Interviewer: The target is a DUF424 domain-containing protein from Methanosarcinaceae: MYLKIYKNGGHVLVAACDKEVLGKALKHGNSVVEINEAFYGEELASEEELQKALEEATTANLFGEKTIKCAIKCGLIDPDSVIVIDCVPHAQAFRV

The starting design is a 64-residue minibinder: SWLIVSRDTPEEVIELTRRIAKYMGEEKIFAKELAKVRKAIREDPEYDSYDVAHALMLALFLSQ

Folding the sequences together gives this model.
């Protein structure tokens, strides 16, 4: 999985996606959502590394079946809250 | 606990991201992008809370 961590002003955003979806342009209604290499990074991470990052996260932006399954295991998201964009599972979450 | 964007309206997402922008000290970036987002909401009936969150969060964090 690709993983990039952003820290600013006490907020921690975790951007992660499955290896095979990086760089894809996904159709969402009249819009195109790009799984942007600059946002999700080019560095691969293990499932354990993603889990540790999500423990510190205040927000998460996730694409891909493997990445989403990991987030469900961490208790980050409910499976019923996952959407599918152009056949790719997606979720965005904020810690409250 | 976690708040999942798929369950919120566009306006609820705007308010959440405004609080994040204020906490980050990035209110100028937020205001600029919000104007674009509000135009998109007016012009595109399929522009939803996911599009709103993605655009605003990308602007706040990618510009860093």

Where do they meet?

Designer: The binder's opening strand and adjoining loop pair with the backbone of target Gln92, Phe94 and Val96. Its first helix covers target His11 and Phe94, and its third runs from target Ile83 across to Tyr6 and Phe39. All structures and outcomes here are computed, with no experiment behind them.

Interviewer: Would R7K tighten or loosen the binder's grip?

Designer: Neither, the prediction suggests. In the loop after the strand, binder Arg7 forms a salt bridge with target Asp78 and a hydrogen bond with Ser81. Lysine merely rests against that serine, so those bonds seem dispensable here. The start remains the running best.

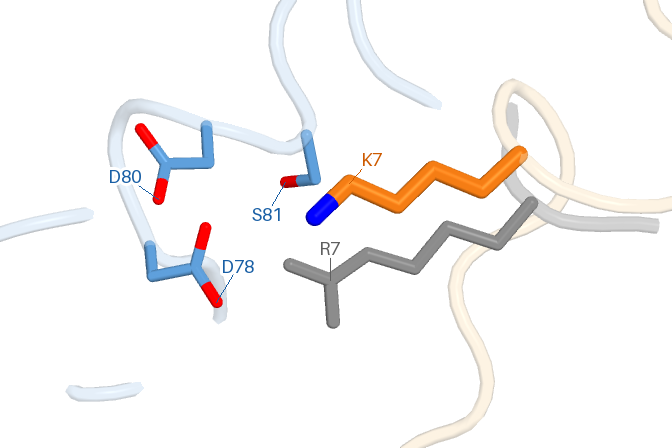
R7K beside target Asp78, Asp80 and Ser81, with the old side chain gray, the new one orange and target residues blue. In every panel, a dashed line is a polar contact in that particular model; the text counts only contacts that most of the models share.

Interviewer: What's the effect of L62I?

Designer: Neutral, as modelled. This third-helix leucine touches target Ala38 and Phe39, while isoleucine touches Tyr6 and Phe39. Either hydrophobic shape appears to suit the aromatic patch, and leucine stays.

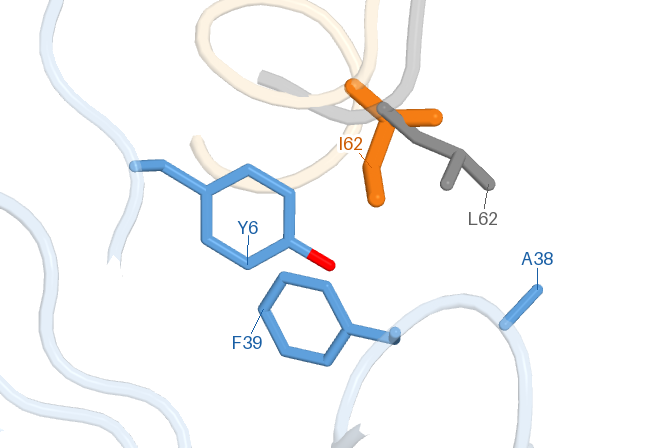
L62I with target Tyr6, Ala38 and Phe39.

Interviewer: How does predicted affinity change with Y50N?

Designer: Predicted affinity rises sharply. In the third helix, asparagine gives up tyrosine's contact with target His90 and hydrogen bond to the Ser81 backbone, but keeps the Ile83 contact and its own backbone bond to Gln92. Binder Ala53 now meets target Phe94, and binder Leu16 meets target Val96, so the smaller residue may let the helices settle better. This mutant becomes the running best.

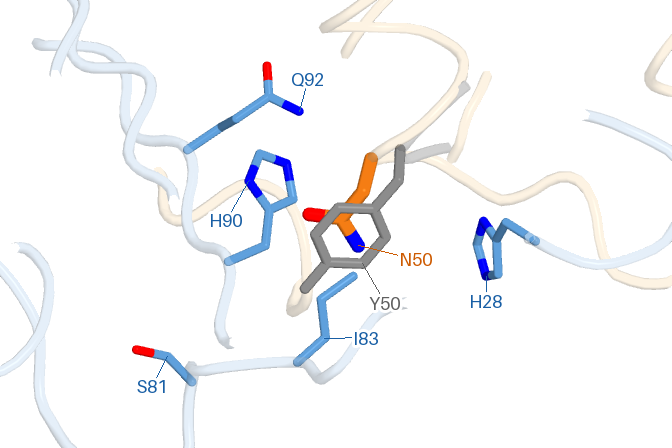
Y50N with target His28, Ser81, Ile83, His90 and Gln92.

Interviewer: Is Y47R enhancing, neutral or detrimental?

Designer: Strongly detrimental, by prediction. The loop tyrosine only grazes target Ser31, and arginine finds no lasting partner. Elsewhere, binder Arg7 loses its salt bridge, and binder Leu3 and Leu16 lose packing against target Phe94 and Val96, respectively. Perhaps the tyrosine supports the binder's own shape.

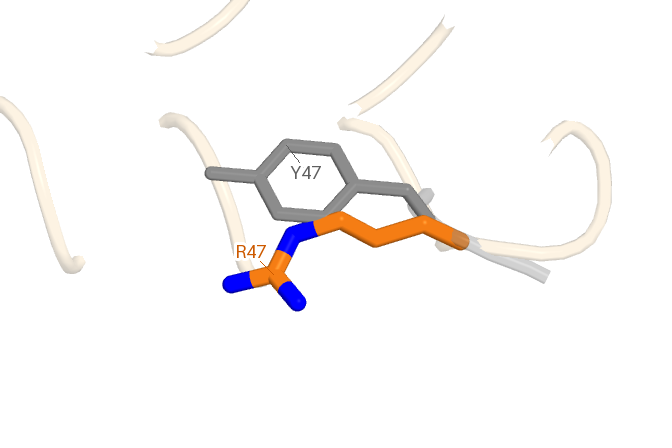
Y47R, with the old binder laid onto the new pose and no target residue near enough to draw.

Interviewer: Would D48A/L62M tighten or loosen the grip?

Designer: Loosen it greatly, the prediction says. Binder Asp48, in a loop, brushes target His28, and binder Leu62 lies against target Ala38 and Phe39. The mutant cannot be placed reliably on the target, so its contacts are unknown and neither substitution can be singled out.

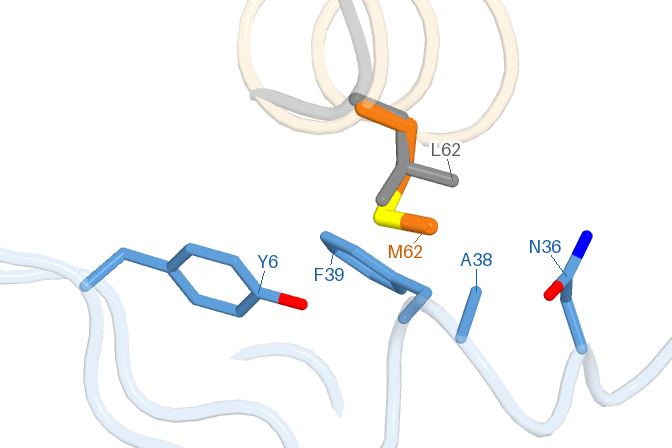
L62M laid onto the earlier design's pose, with target Tyr6, Asn36, Ala38 and Phe39.

Interviewer: What's the effect of R7P on binding?

Designer: Negative, by a wide predicted margin. Proline trades the salt bridge to target Asp78 for contact with Phe94. Binder Leu3 now pairs with target Val96, and binder Val5 with target Phe94, as though the strand has slipped by two residues. Since lysine is tolerated here, proline's constrained backbone is the likely problem.

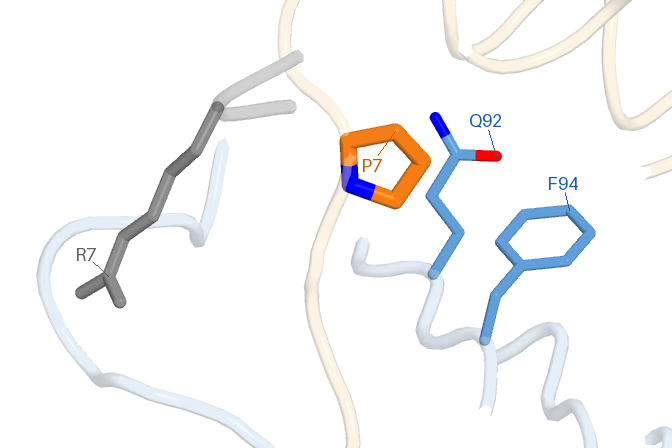
R7P with target Gln92 and Phe94, the old binder laid onto the new pose.

Interviewer: Describe the change in predicted affinity with S1V.

Designer: Predicted affinity falls. At the strand's tip, both residues pair with target Val96 through the backbone. Serine adds a further hydrogen bond to that backbone, whereas valine offers packing, and binder Leu16 loses touch with target Phe94. A branched side chain may fit poorly here.

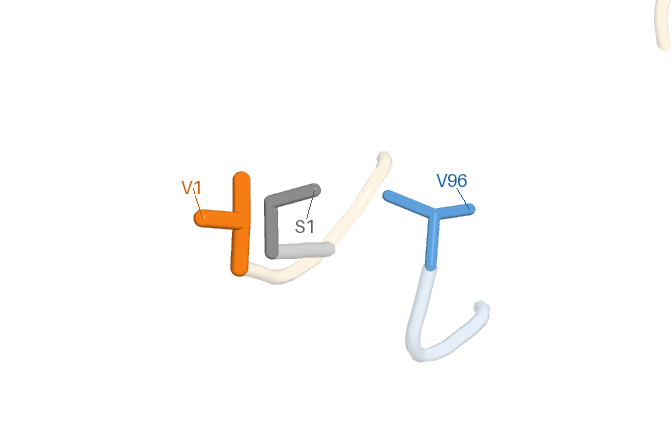
S1V with target Val96.

Interviewer: How would you classify R7K/H54R?

Designer: Detrimental, as computed. Binder Lys7 keeps the salt bridge to target Asp78 and adds one to Asp80. In the third helix, binder His54 contacts target Val33 and Tyr40 and hydrogen-bonds to Asn61; arginine exchanges the latter two for Phe63 and His90. R7K alone is neutral in the starting design, which points toward H54R without proving it responsible.

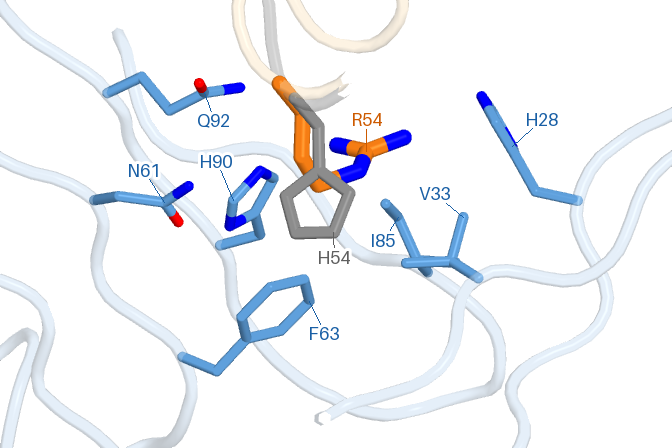
H54R with target His28, Val33, Asn61, Phe63, Ile85, His90 and Gln92.

Interviewer: Does M24N tighten or loosen the hold?

Designer: It is expected to loosen it considerably. Binder Met24, in the first helix, leans on target Asn8, and with asparagine no dependable bound arrangement emerges. A short polar side chain may fail to replace methionine's packing or may unsettle the helix.

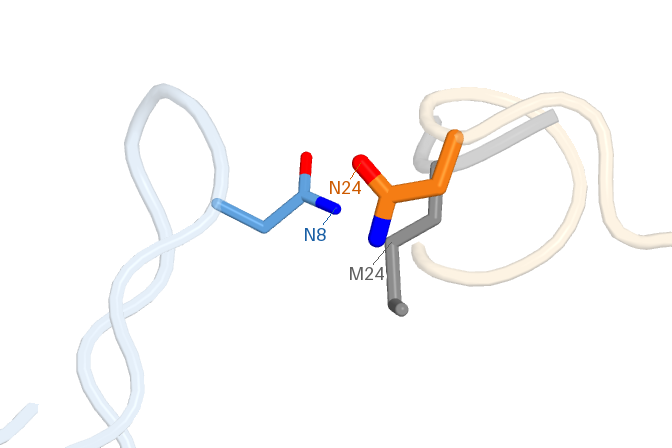
M24N laid onto the earlier design's pose, with target Asn8.

Interviewer: And the effect of A53I, briefly?

Designer: Very negative, in the prediction. Binder Ala53 sits in the third helix against target Phe94, and the mutant's placement is uncertain. The space probably accommodates a methyl group but not isoleucine's bulk.

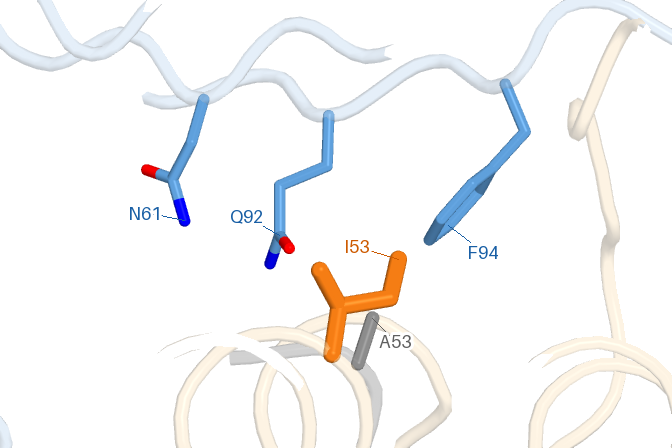
A53I laid onto the earlier design's pose, with target Asn61, Gln92 and Phe94.

Interviewer: What happens to predicted affinity with D48T?

Designer: Predicted affinity drops. Both loop residues only skim target His28, although binder His54 loses contact with target Tyr40. The contacts don't clearly explain this result.

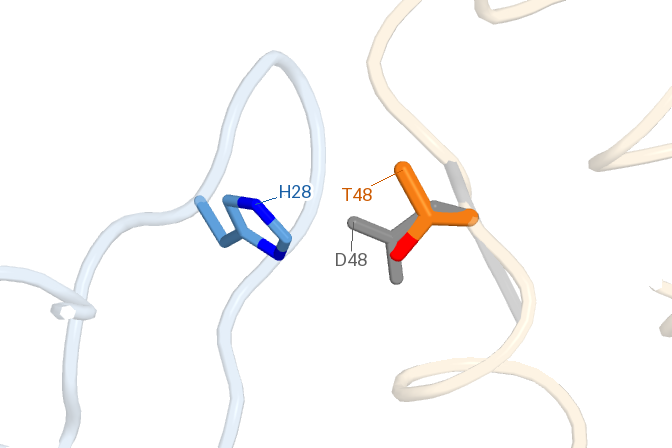
D48T with target His28.

Interviewer: Is D44H/H54N enhancing, neutral or detrimental?

Designer: Severely detrimental, as modelled. Binder Asp44, in a loop, hydrogen-bonds to the backbone of target Asn30, while histidine there holds nothing steadily. Binder Asn54 keeps the bond to target Asn61 but touches Phe39 instead of Val33 and Tyr40. The whole binder shifts, and its Arg7 salt bridge is lost. Either substitution could be responsible.

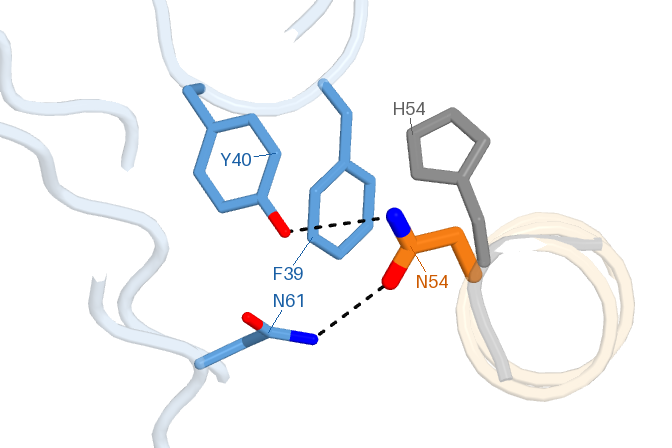
H54N with target Phe39, Tyr40 and Asn61, the old binder laid onto the new pose.

Interviewer: Would L3W tighten or loosen the grip?

Designer: Loosen it, by prediction. Tryptophan preserves leucine's strand pairing and its packing with target Phe94 and Val96. However, binder Leu16 parts from target Val96, and binder His54 from target Tyr40. The large ring may displace neighbours while gaining no new partner.

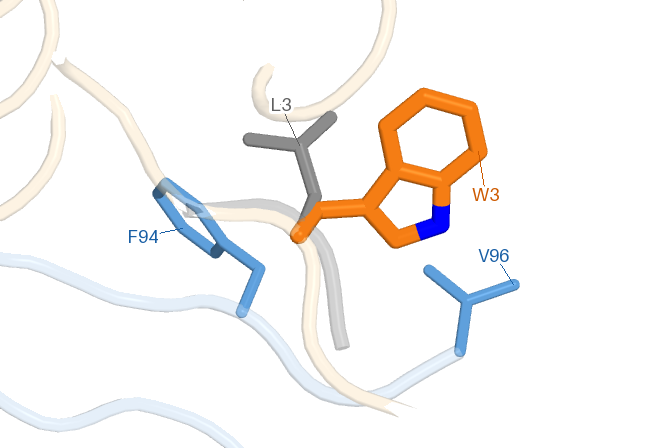
L3W with target Phe94 and Val96.

Interviewer: What's the effect of Y23D/L58K?

Designer: Positive, as computed. In the first helix, tyrosine simply rests on target His11, whereas aspartate also hydrogen-bonds to it, a natural pairing of carboxylate and imidazole. In the third helix, lysine retains leucine's contact with target Phe39, plausibly through its hydrocarbon stem. Binder Gln64 also gains a hydrogen bond to target Asn8. The credit can't be divided, and both substitutions join Y50N in the running best.

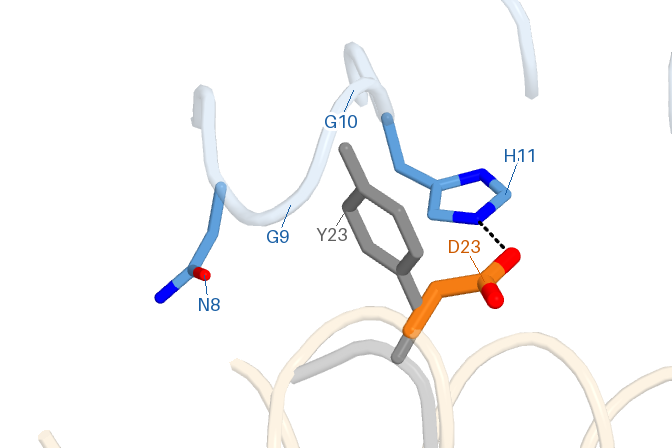
Y23D with target Asn8, Gly9, Gly10 and His11.

Interviewer: How does predicted affinity respond to S1T?

Designer: Predicted affinity declines. Threonine keeps serine's hydrogen bonds to target Val96, yet binder Asn50 and Asp51 lose packing with target His90 and His28, respectively. Threonine and valine both branch next to the backbone, so shape may matter more here than the hydroxyl.

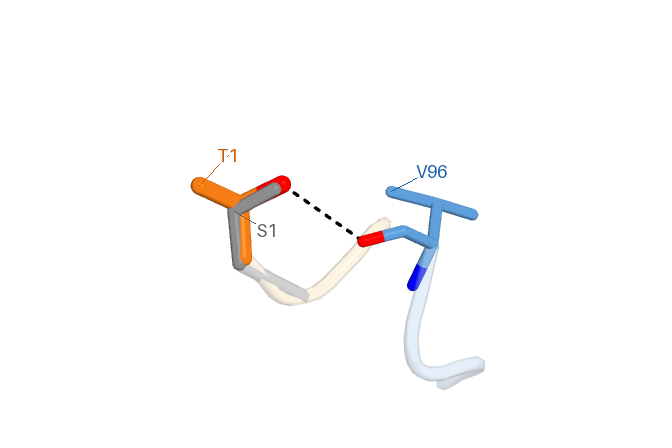
S1T with target Val96.

Interviewer: How do you classify D23Y/N50T?

Designer: Highly detrimental, in the prediction. Binder Tyr23 spreads over target Gly9, Gly10 and His11 but lacks aspartate's hydrogen bond. Binder Thr50 keeps asparagine's contacts with target Ile83 and Gln92 while losing His90. Both losses may count, though they aren't separable here.

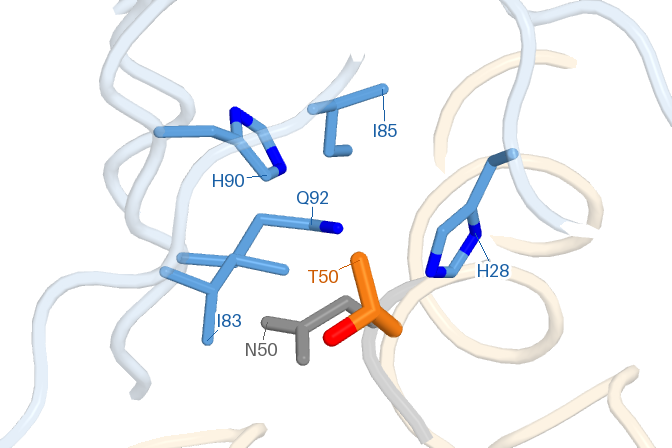
N50T with target His28, Ile83, Ile85, His90 and Gln92.

Interviewer: Would D8M tighten or loosen the hold?

Designer: Tighten it, as modelled. The aspartate, in the loop after the strand, has no consistent partner, while methionine reaches target Phe94. A flexible nonpolar chain suits that aromatic ring, apparently enough to offset binder Leu3 losing its packing there. D8M is carried into the running best.

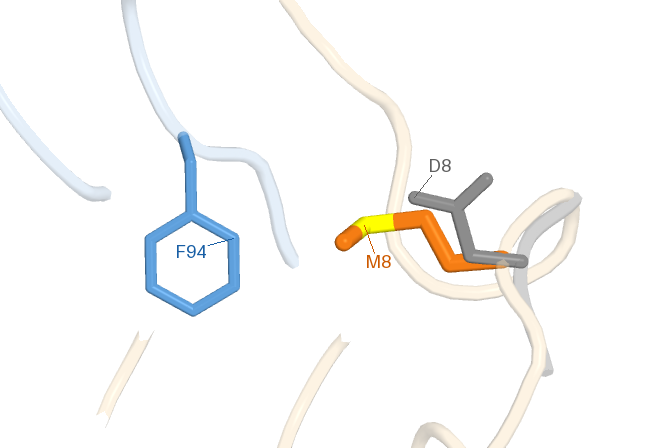
D8M with target Phe94.

Interviewer: What's the effect of F61W?

Designer: Neutral, by prediction. This third-helix phenylalanine covers target Tyr6 and Leu13, and tryptophan extends to Lys7, Asn8 and His11 as well. Binder Lys58 gains hydrogen bonds, but binder Asn50, His54 and Met57 each lose some packing. The changes seem to cancel, and phenylalanine stays.

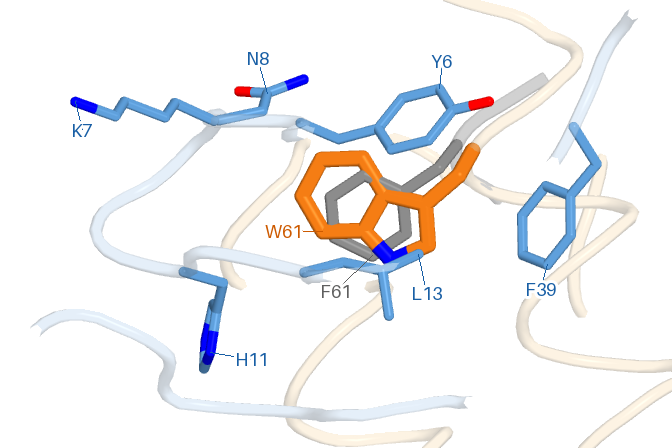
F61W with target Tyr6, Lys7, Asn8, His11, Leu13 and Phe39.

Interviewer: Describe the change in predicted affinity with N50D.

Designer: Predicted affinity holds steady. Aspartate has nearly asparagine's shape, keeps its contacts with target Ile83, His90 and Gln92, and adds a hydrogen bond to that glutamine. The cost of partly burying a charge may absorb the gain. Asparagine is retained.

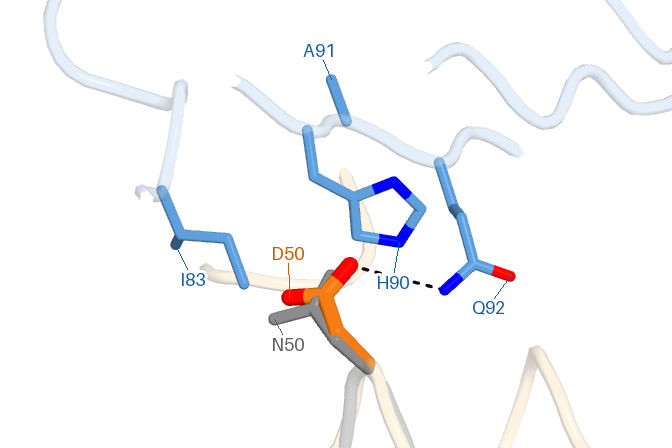
N50D with target Ile83, His90, Ala91 and Gln92.

Interviewer: Which design is best overall?

Designer: D8M/Y23D/Y50N/L58K, which ranks far above the start and has a confidently predicted interface: SWLIVSRMTPEEVIELTRRIAKDMGEEKIFAKELAKVRKAIREDPEYDSNDVAHALMKALFLSQ

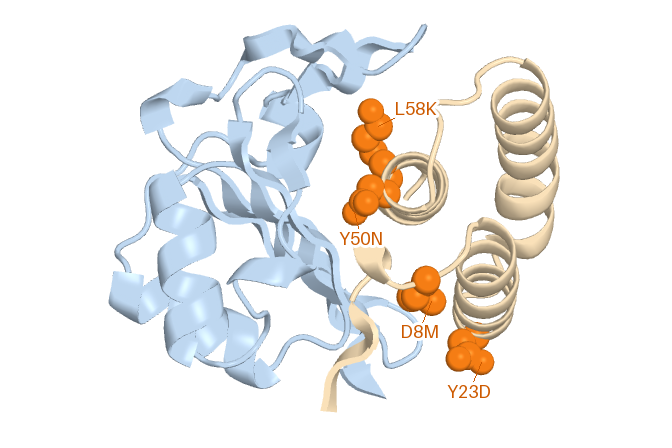
The final complex, with the target pale blue, the binder pale orange and side chains that differ from the start as orange spheres.

Interviewer: So what does this target want from a binder?

Designer: The predictions favor a strand paired in register with target Gln92, Phe94 and Val96, with serine at binder position 1 and leucine at 3. Binder Trp2 makes broad contact, though no mutant tests it. Target Phe94 is best surrounded by mostly nonpolar side chains, including binder Met8, Leu16, Ile20, Met57 and a small Ala53.

Along the binder's helices, they favor asparagine or aspartate at 50, histidine at 54, methionine at 24, and Asp23 facing target His11 together with binder Lys58. Either tested aromatic serves at 61, and leucine or isoleucine at 62.

They disfavor branching at binder position 1, proline at 7, and added bulk at 3, 50 or 53. They also favor keeping binder Tyr47 and Asp48, however little those residues touch the target.